Substitutions in a nanobody against a DUF6894 domain-containing protein

The target was a DUF6894 domain-containing protein from Alphaproteobacteria.

Target sequence: MGRFYFHVRAGDEITLDEEGTELPDLSAAEDEAVLAARELLAEAIKSGTPEVSEVLVIADEVGRPLSTVPLETVLPRFLKK

Starting nanobody, numbered sequentially along the chain: QVQLVESGGGLVQPGGSLRLSCVASGFSSSGITILGMGWFRQAPGKEREGLSLINTGRRVVTSYSDSVKGRFTISRDNAKNTVYLQMNSLKPEDTAVYYCVAYAVGGDDPEEYWGQGTQVTVSS

Computed backbone of the complex, before any changes:
């Protein structure tokens, strides 16, 4: 178990996750980040946003980045053409 | 340009104390967000050893290696972009170069930034 923080970076701006989420391990945190990325991407599609540049950054309690999930990497392959 | 600058090192007797400082500059103007900062050290002939980390969020979270827990205290002053390491009860085995580190994001990949190091010598 660990507490993971899911920050959202868009361009030069970052939205910090001040709460964090208790999850079993980094693999679980990455799964949660993919789900969150899909939700953000769905909102971007509904809004007609022409490009998606956000990146989810997974960090630990002391601010060490553990992994990243760019929103563009969770697009279904048929939409990347 | 991004920079971490350590200060406060020097020569001290066993049992003494030192306070190290690390000032971060150029990060926000370069579009780089620091998520955490901390201290490492490297003694002659040894591998670099992590000592302490502190986050930059509103709720302060710290960590310590077992080798320094109880003797060293990390703290920060966000208004000055500065992190400190208060070192008490110093021992000869604490003799090393002490490095400031910052964990940050400024693109798609996380990055580590390191200072030049400051020498701490604990000797009679």
């Amino acid at each position: 178990m660990g507490r993971f923080y899911f920050h959202v970076r868009a361009g030069d701006e970052i939205t910090l996750d001040e709460e964090g989420t208790e999850l079993p391990d980094l693999s679980a945190a990455e799964d949660e980040a993919v789900l969150a990325a899909r939700e953000l991407l769905a909102e971007a599609i509904k809004s007609g946003t022409p490009e998606v540049s956000e990146v989810l950054v997974i960090a630990d309690e002391v601010g060490r980045p553990l992994s990243t999930v760019p929103l563009e990497t969770v697009l279904p392959r048929f939409l990347k053409k | 340009q991004v920079q971490l600058v350590e200060s406060g090192g020097g020569l001290v007797q066993p049992g003494g104390s030192l306070r190290l400082s690390c000032v971060a500059s150029g990060f926000s103007s370069s579009g780089i967000t620091i998520l955490g900062m901390g201290w490492f050290r490297q003694a002659p002939g040894k591998e670099r050893e992590g000592l302490s980390l502190i986050n930059t969020g509103r709720r302060v979270v710290t960590s310590y290696s077992d080798s320094v827990k109880g003797r060293f205290t990390i703290s920060r002053d966000n208004a000055k972009n500065t992190v400190y390491l208060q070192m008490n009860s110093l021992k000869p085995e604490d003799t090393a170069v002490y490095y400031c580190v910052a964990y940050a994001v400024g693109g798609d990949d996380p990055e580590e930034y390191w200072g030049q190091g400051t020498q701490v010598t604990v000797s009679s």

All structures and binding effects described here were predicted by computation, and none was measured.

The first step paired R58Y with T62M in the binder's CDR2 and was predicted to diminish binding. Like the arginine before it, Tyr58 lay against target Glu18 and hydrogen-bonded to it through the backbone. Binder residue 62 only grazed target Val62 in either form. These contacts did not explain the loss, and the starting sequence remained the working design.

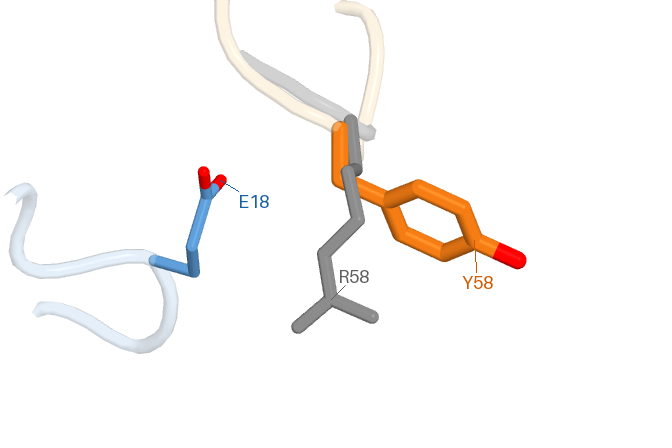
R58Y beside target Glu18, with the old side chain in gray, the new one in orange and the target in blue. Each close-up shows one of several predicted models, with close polar atoms joined by dashes; a bond that most other predictions lack is treated as absent in the text.

T62Y, tried alone, also diminished predicted binding. Tyrosine made no more contact with target Val62 than threonine had, so the ring added bulk without enlarging the interface, although the cause of the penalty was unclear.

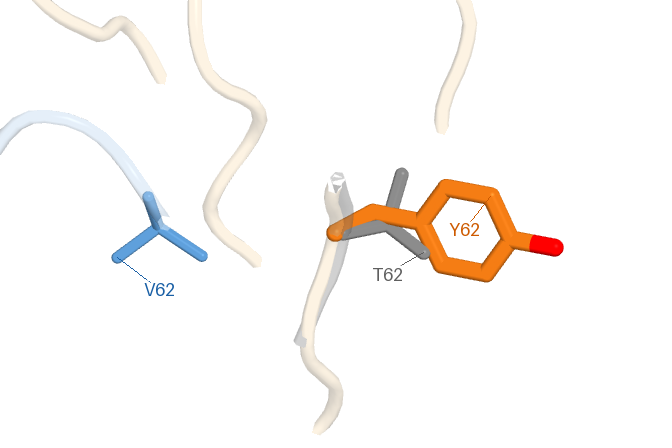
T62Y beside target Val62.

Combining L35F in CDR1 with G57K in CDR2 was predicted to diminish binding greatly. Binder Leu35 had rested against target His7 and Gly63, while Gly57 had skirted target Glu18. The variant could not be placed reliably on the target. A rigid phenyl ring may have fitted the leucine's site poorly, but either substitution could have been responsible.

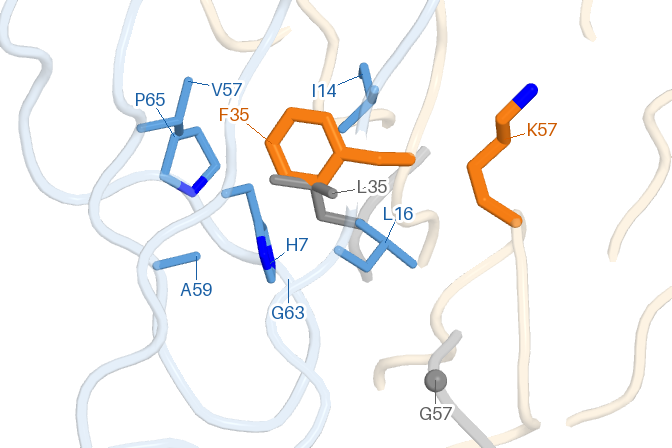
L35F and G57K with target residues including His7 and Gly63.

Next came T33S with L35S, both in CDR1, and modelled binding diminished. Binder Thr33 had lain against target Ile14, and Leu35 against target His7 and Gly63, but the variant's binding position was uncertain. Two small, polar serines plausibly offered too little nonpolar surface, though their effects were not separated.

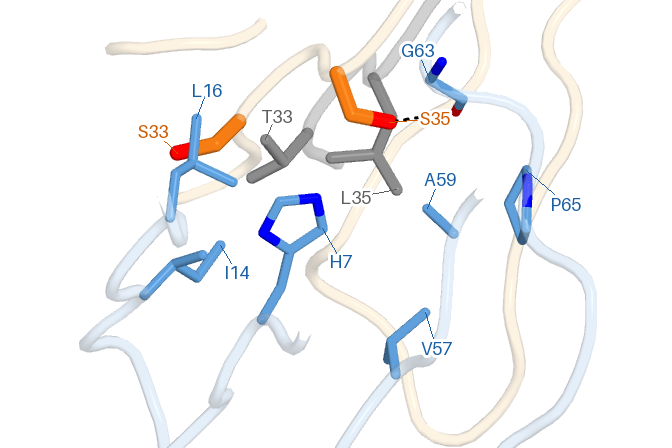
L35S and T33S with target residues including His7, Ile14 and Gly63.

In CDR3, Y103P was expected to diminish binding. The tyrosine had leaned on target Arg64 and Pro65, and no dependable arrangement of the complex emerged with proline. Proline lacks both the aromatic ring and a backbone hydrogen-bond donor, so it may have disturbed the contact, the loop's shape or both.

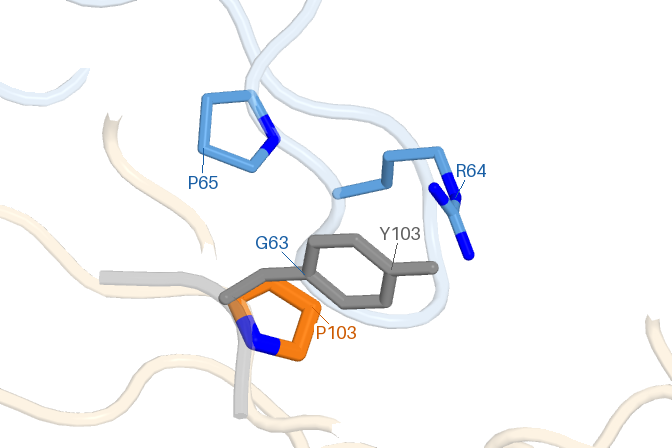
Y103P beside target Gly63, Arg64 and Pro65.

At the same position, Y103H left predicted binding essentially unchanged. Histidine preserved the contacts with target Arg64 and Pro65, suggesting that a smaller flat ring could serve here. The working design kept its tyrosine and was still the starting sequence.

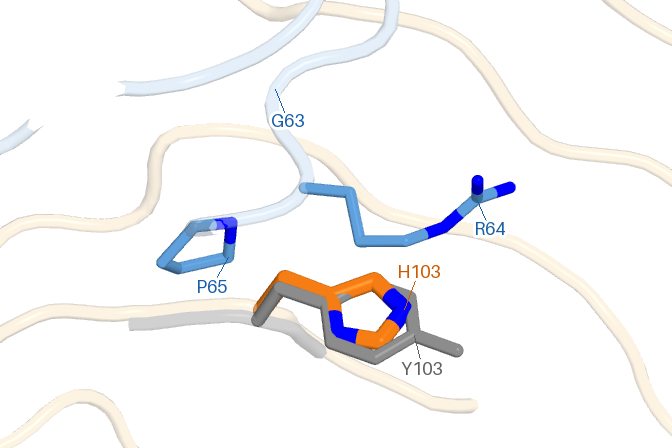
Y103H beside target Gly63, Arg64 and Pro65.

Further along CDR3, P110M was predicted to boost binding. Proline had touched target Pro65 and Thr68, whereas methionine also reached Leu66 and Ser67, probably because its long, flexible side chain could lie along that target strand. Elsewhere, binder Thr33 and the Gly31 backbone gained hydrogen bonds to target Arg9, and binder Leu53 met target Arg64. Binder Asn55 lost its hydrogen bond to the backbone of target Glu61. P110M entered the working design.

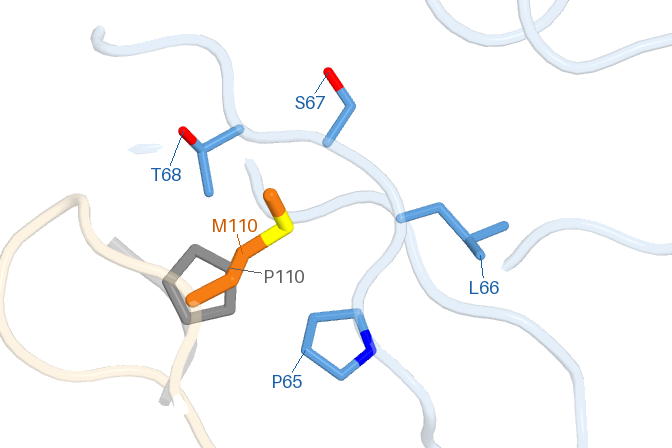
P110M with target Pro65, Leu66, Ser67 and Thr68.

The CDR1 pair G31Y and L35M sharply diminished computed binding. Tyr31 kept the backbone hydrogen bond to target Arg9 and reached target Asp12, while Met35 added target Ile14 to the leucine's contacts. In CDR3, however, Gly107 lost its backbone hydrogen bond to target Arg9, Asp108 left target Val55, and Met110 left target Thr68. Accommodating the new side chains may have displaced CDR3, but neither could be blamed alone.

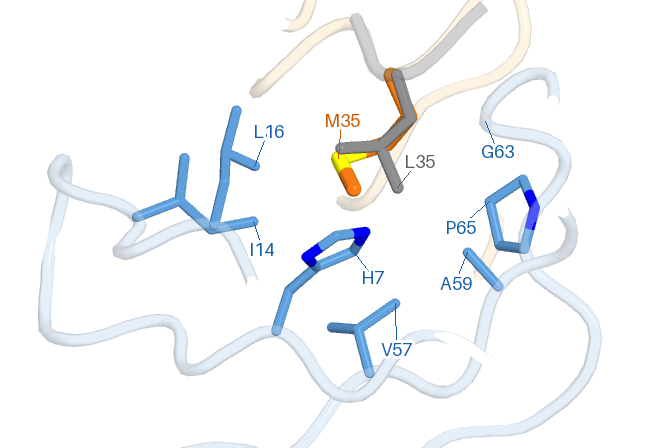
L35M with target residues including His7, Ile14 and Gly63.

With E112A in CDR3, binding was predicted to diminish. Neither side chain contacted the target persistently. Binder Asn55 regained its bond to the backbone of target Glu61, but Leu53 parted from target Arg64, and Asp108 from target Val55 and Pro70. The glutamate may therefore have helped indirectly, perhaps by supporting the loop's conformation.

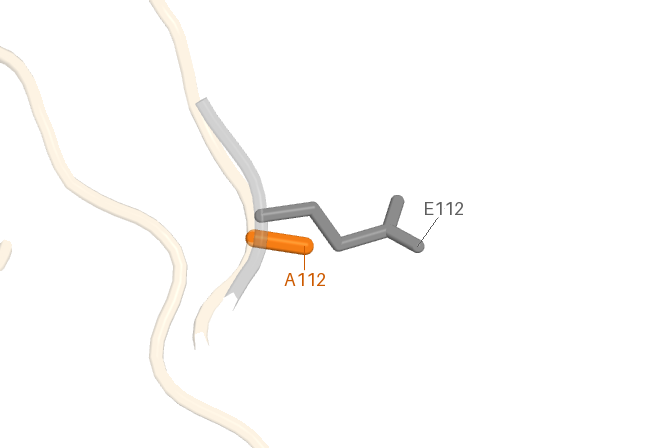
E112A, with no target residue near enough to be drawn.

T33D made little difference to expected binding. Aspartate replaced the threonine's hydrogen bond to target Arg9 with a salt bridge and stayed against target Ile14. Binder Val105 gained contact with that arginine, while Asp108 lost target Val55 and Met110 lost target Thr68. Those losses, or the cost of stripping water from a carboxylate, may have offset the charge pairing. The substitution was not retained.

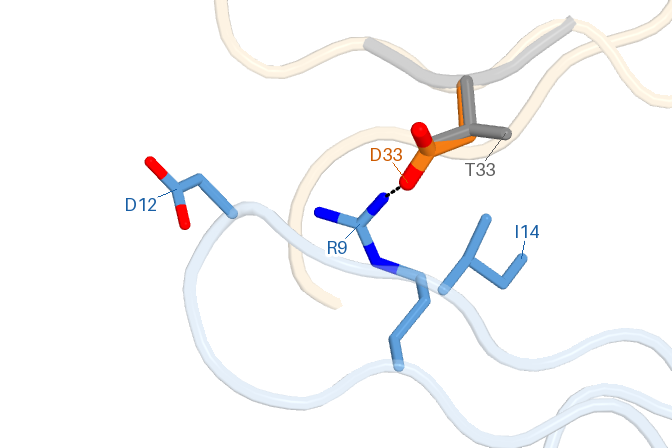
T33D with target Arg9, Asp12 and Ile14.

On its own, L35K was predicted to diminish binding severely. Leucine had sat against target His7 and Gly63, whereas the lysine variant gave no trustworthy model of the complex. This step isolated position 35 and suggested that a charged amine was poorly tolerated where a nonpolar side chain had covered the target.

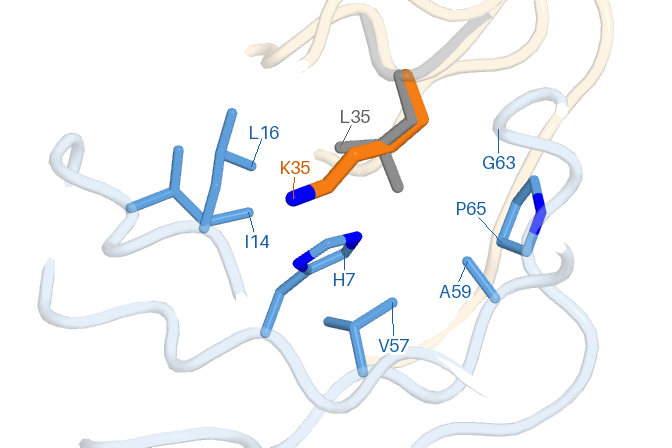
L35K laid onto the working design's pose, with target residues including His7 and Gly63.

V105L in CDR3 greatly diminished modelled binding. Valine had contacted target Val57 and Pro65, while leucine kept the former and exchanged the latter for target Ile14. Binder Gly31 and Thr33 lost their hydrogen bonds to target Arg9, and Leu53 lost target Arg64. Although chemically conservative, the longer, differently branched side chain apparently unsettled the other loops.

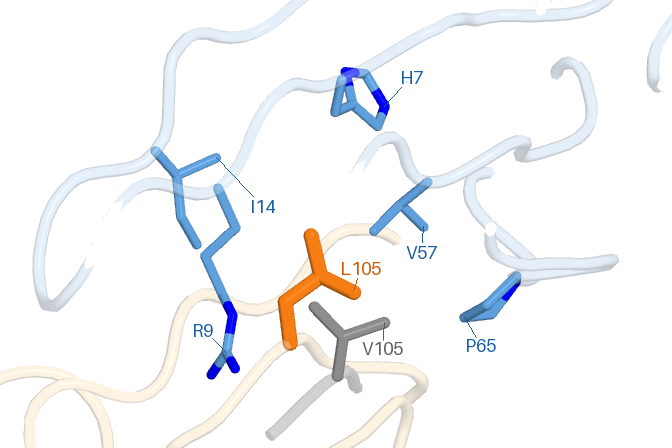
V105L with target His7, Arg9, Ile14, Val57 and Pro65.

At the adjacent position, G106R boosted predicted binding and joined Met110 in the working design. Arginine, like glycine, only brushed target Arg9, and binder Gly107 lost its backbone hydrogen bond to that residue. The contacts offered no explanation for the gain.

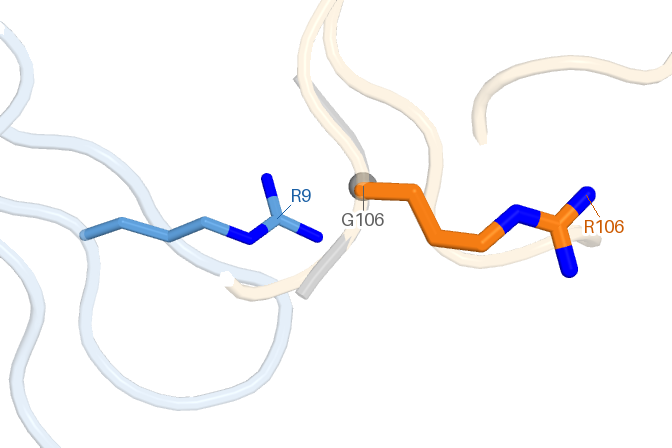
G106R beside target Arg9.

Together, T33S in CDR1 and V61R in CDR2 were predicted to boost binding. Serine preserved the threonine's hydrogen bond to target Arg9 and its contact with target Ile14. Binder Val61 had simply rested against target Glu61. Arginine kept that contact, reached target Tyr5 and hydrogen-bonded to the backbones of target Glu18 and Glu61. Binder Arg59 also gained a backbone hydrogen bond to target Glu18. Arginine's reach and multiple donors suit backbone carbonyls, but neither substitution was tried alone, so the gain belonged to the pair. Both were carried forward.

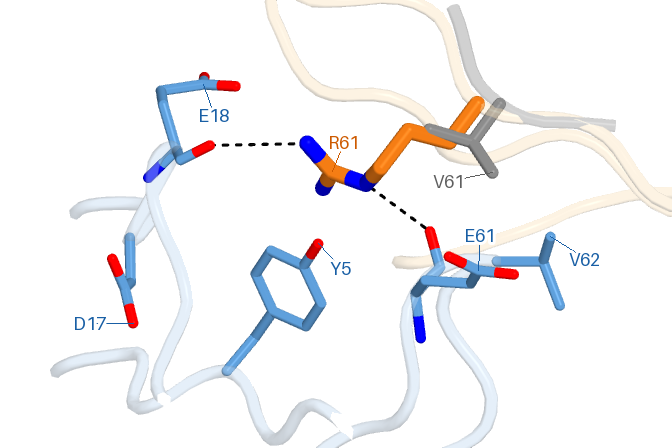
V61R with target Tyr5, Asp17, Glu18, Glu61 and Val62.

After R59K in CDR2, computed binding stayed about level. The backbone hydrogen bond to target Glu18 survived the exchange of one long, positive side chain for another, and the working design kept Arg59.

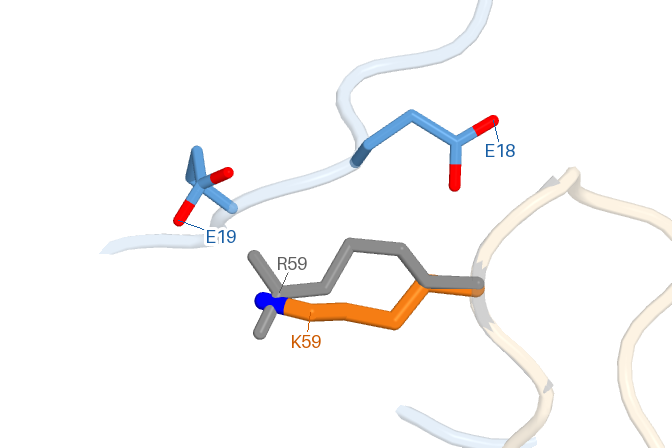
R59K beside target Glu18 and Glu19.

T56R, also in CDR2, was predicted to have no appreciable effect on binding and was not adopted. Both side chains made only glancing contact with target Leu16, so the added length and charge apparently found no partner.

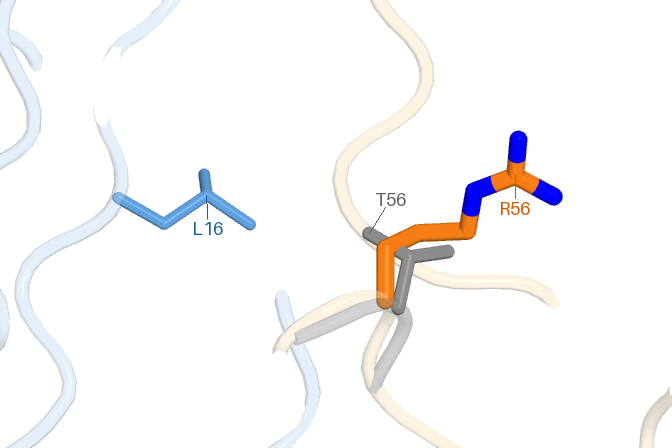
T56R beside target Leu16.

The best design overall carried T33S, V61R, G106R and P110M. It was predicted to bind far better than the starting nanobody, and its interface was modelled with confidence.

Final sequence: QVQLVESGGGLVQPGGSLRLSCVASGFSSSGISILGMGWFRQAPGKEREGLSLINTGRRVRTSYSDSVKGRFTISRDNAKNTVYLQMNSLKPEDTAVYYCVAYAVRGDDMEEYWGQGTQVTVSS

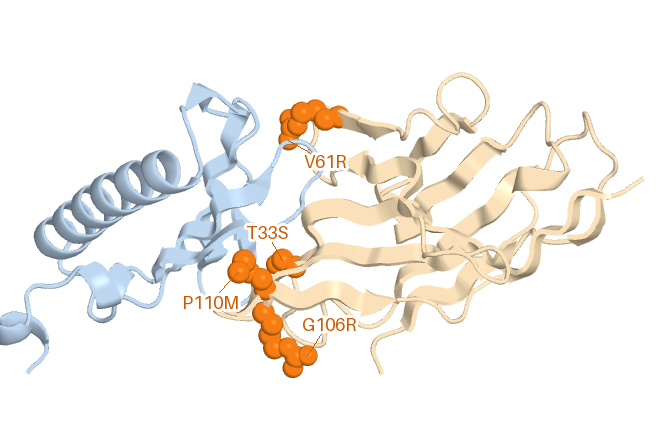
The final complex, with the target in pale blue, the binder in pale orange and the side chains changed from the start as orange spheres.

Against this target, the predictions favored closely fitted nonpolar side chains: binder Leu35 against target His7 and Gly63, Val105 against target Val57 and Pro65, and a flexible Met110 along target Pro65 to Thr68. Binder position 103 accepted either tyrosine or histidine as a flat ring against target Arg64 and Pro65.

Among polar contacts, the predictions favored a small hydrogen-bonding residue at binder position 33 facing target Arg9 and, in combination with Ser33, an arginine at 61 reaching the target backbone. They also preferred binder Arg106 and Glu112, despite little or no direct contact. They argued against lysine at binder position 35, tyrosine at 62, proline at 103 and leucine at 105. Every variant that replaced Leu35 diminished predicted binding, and new local contacts were no assurance of a gain when other parts of the binder lost theirs.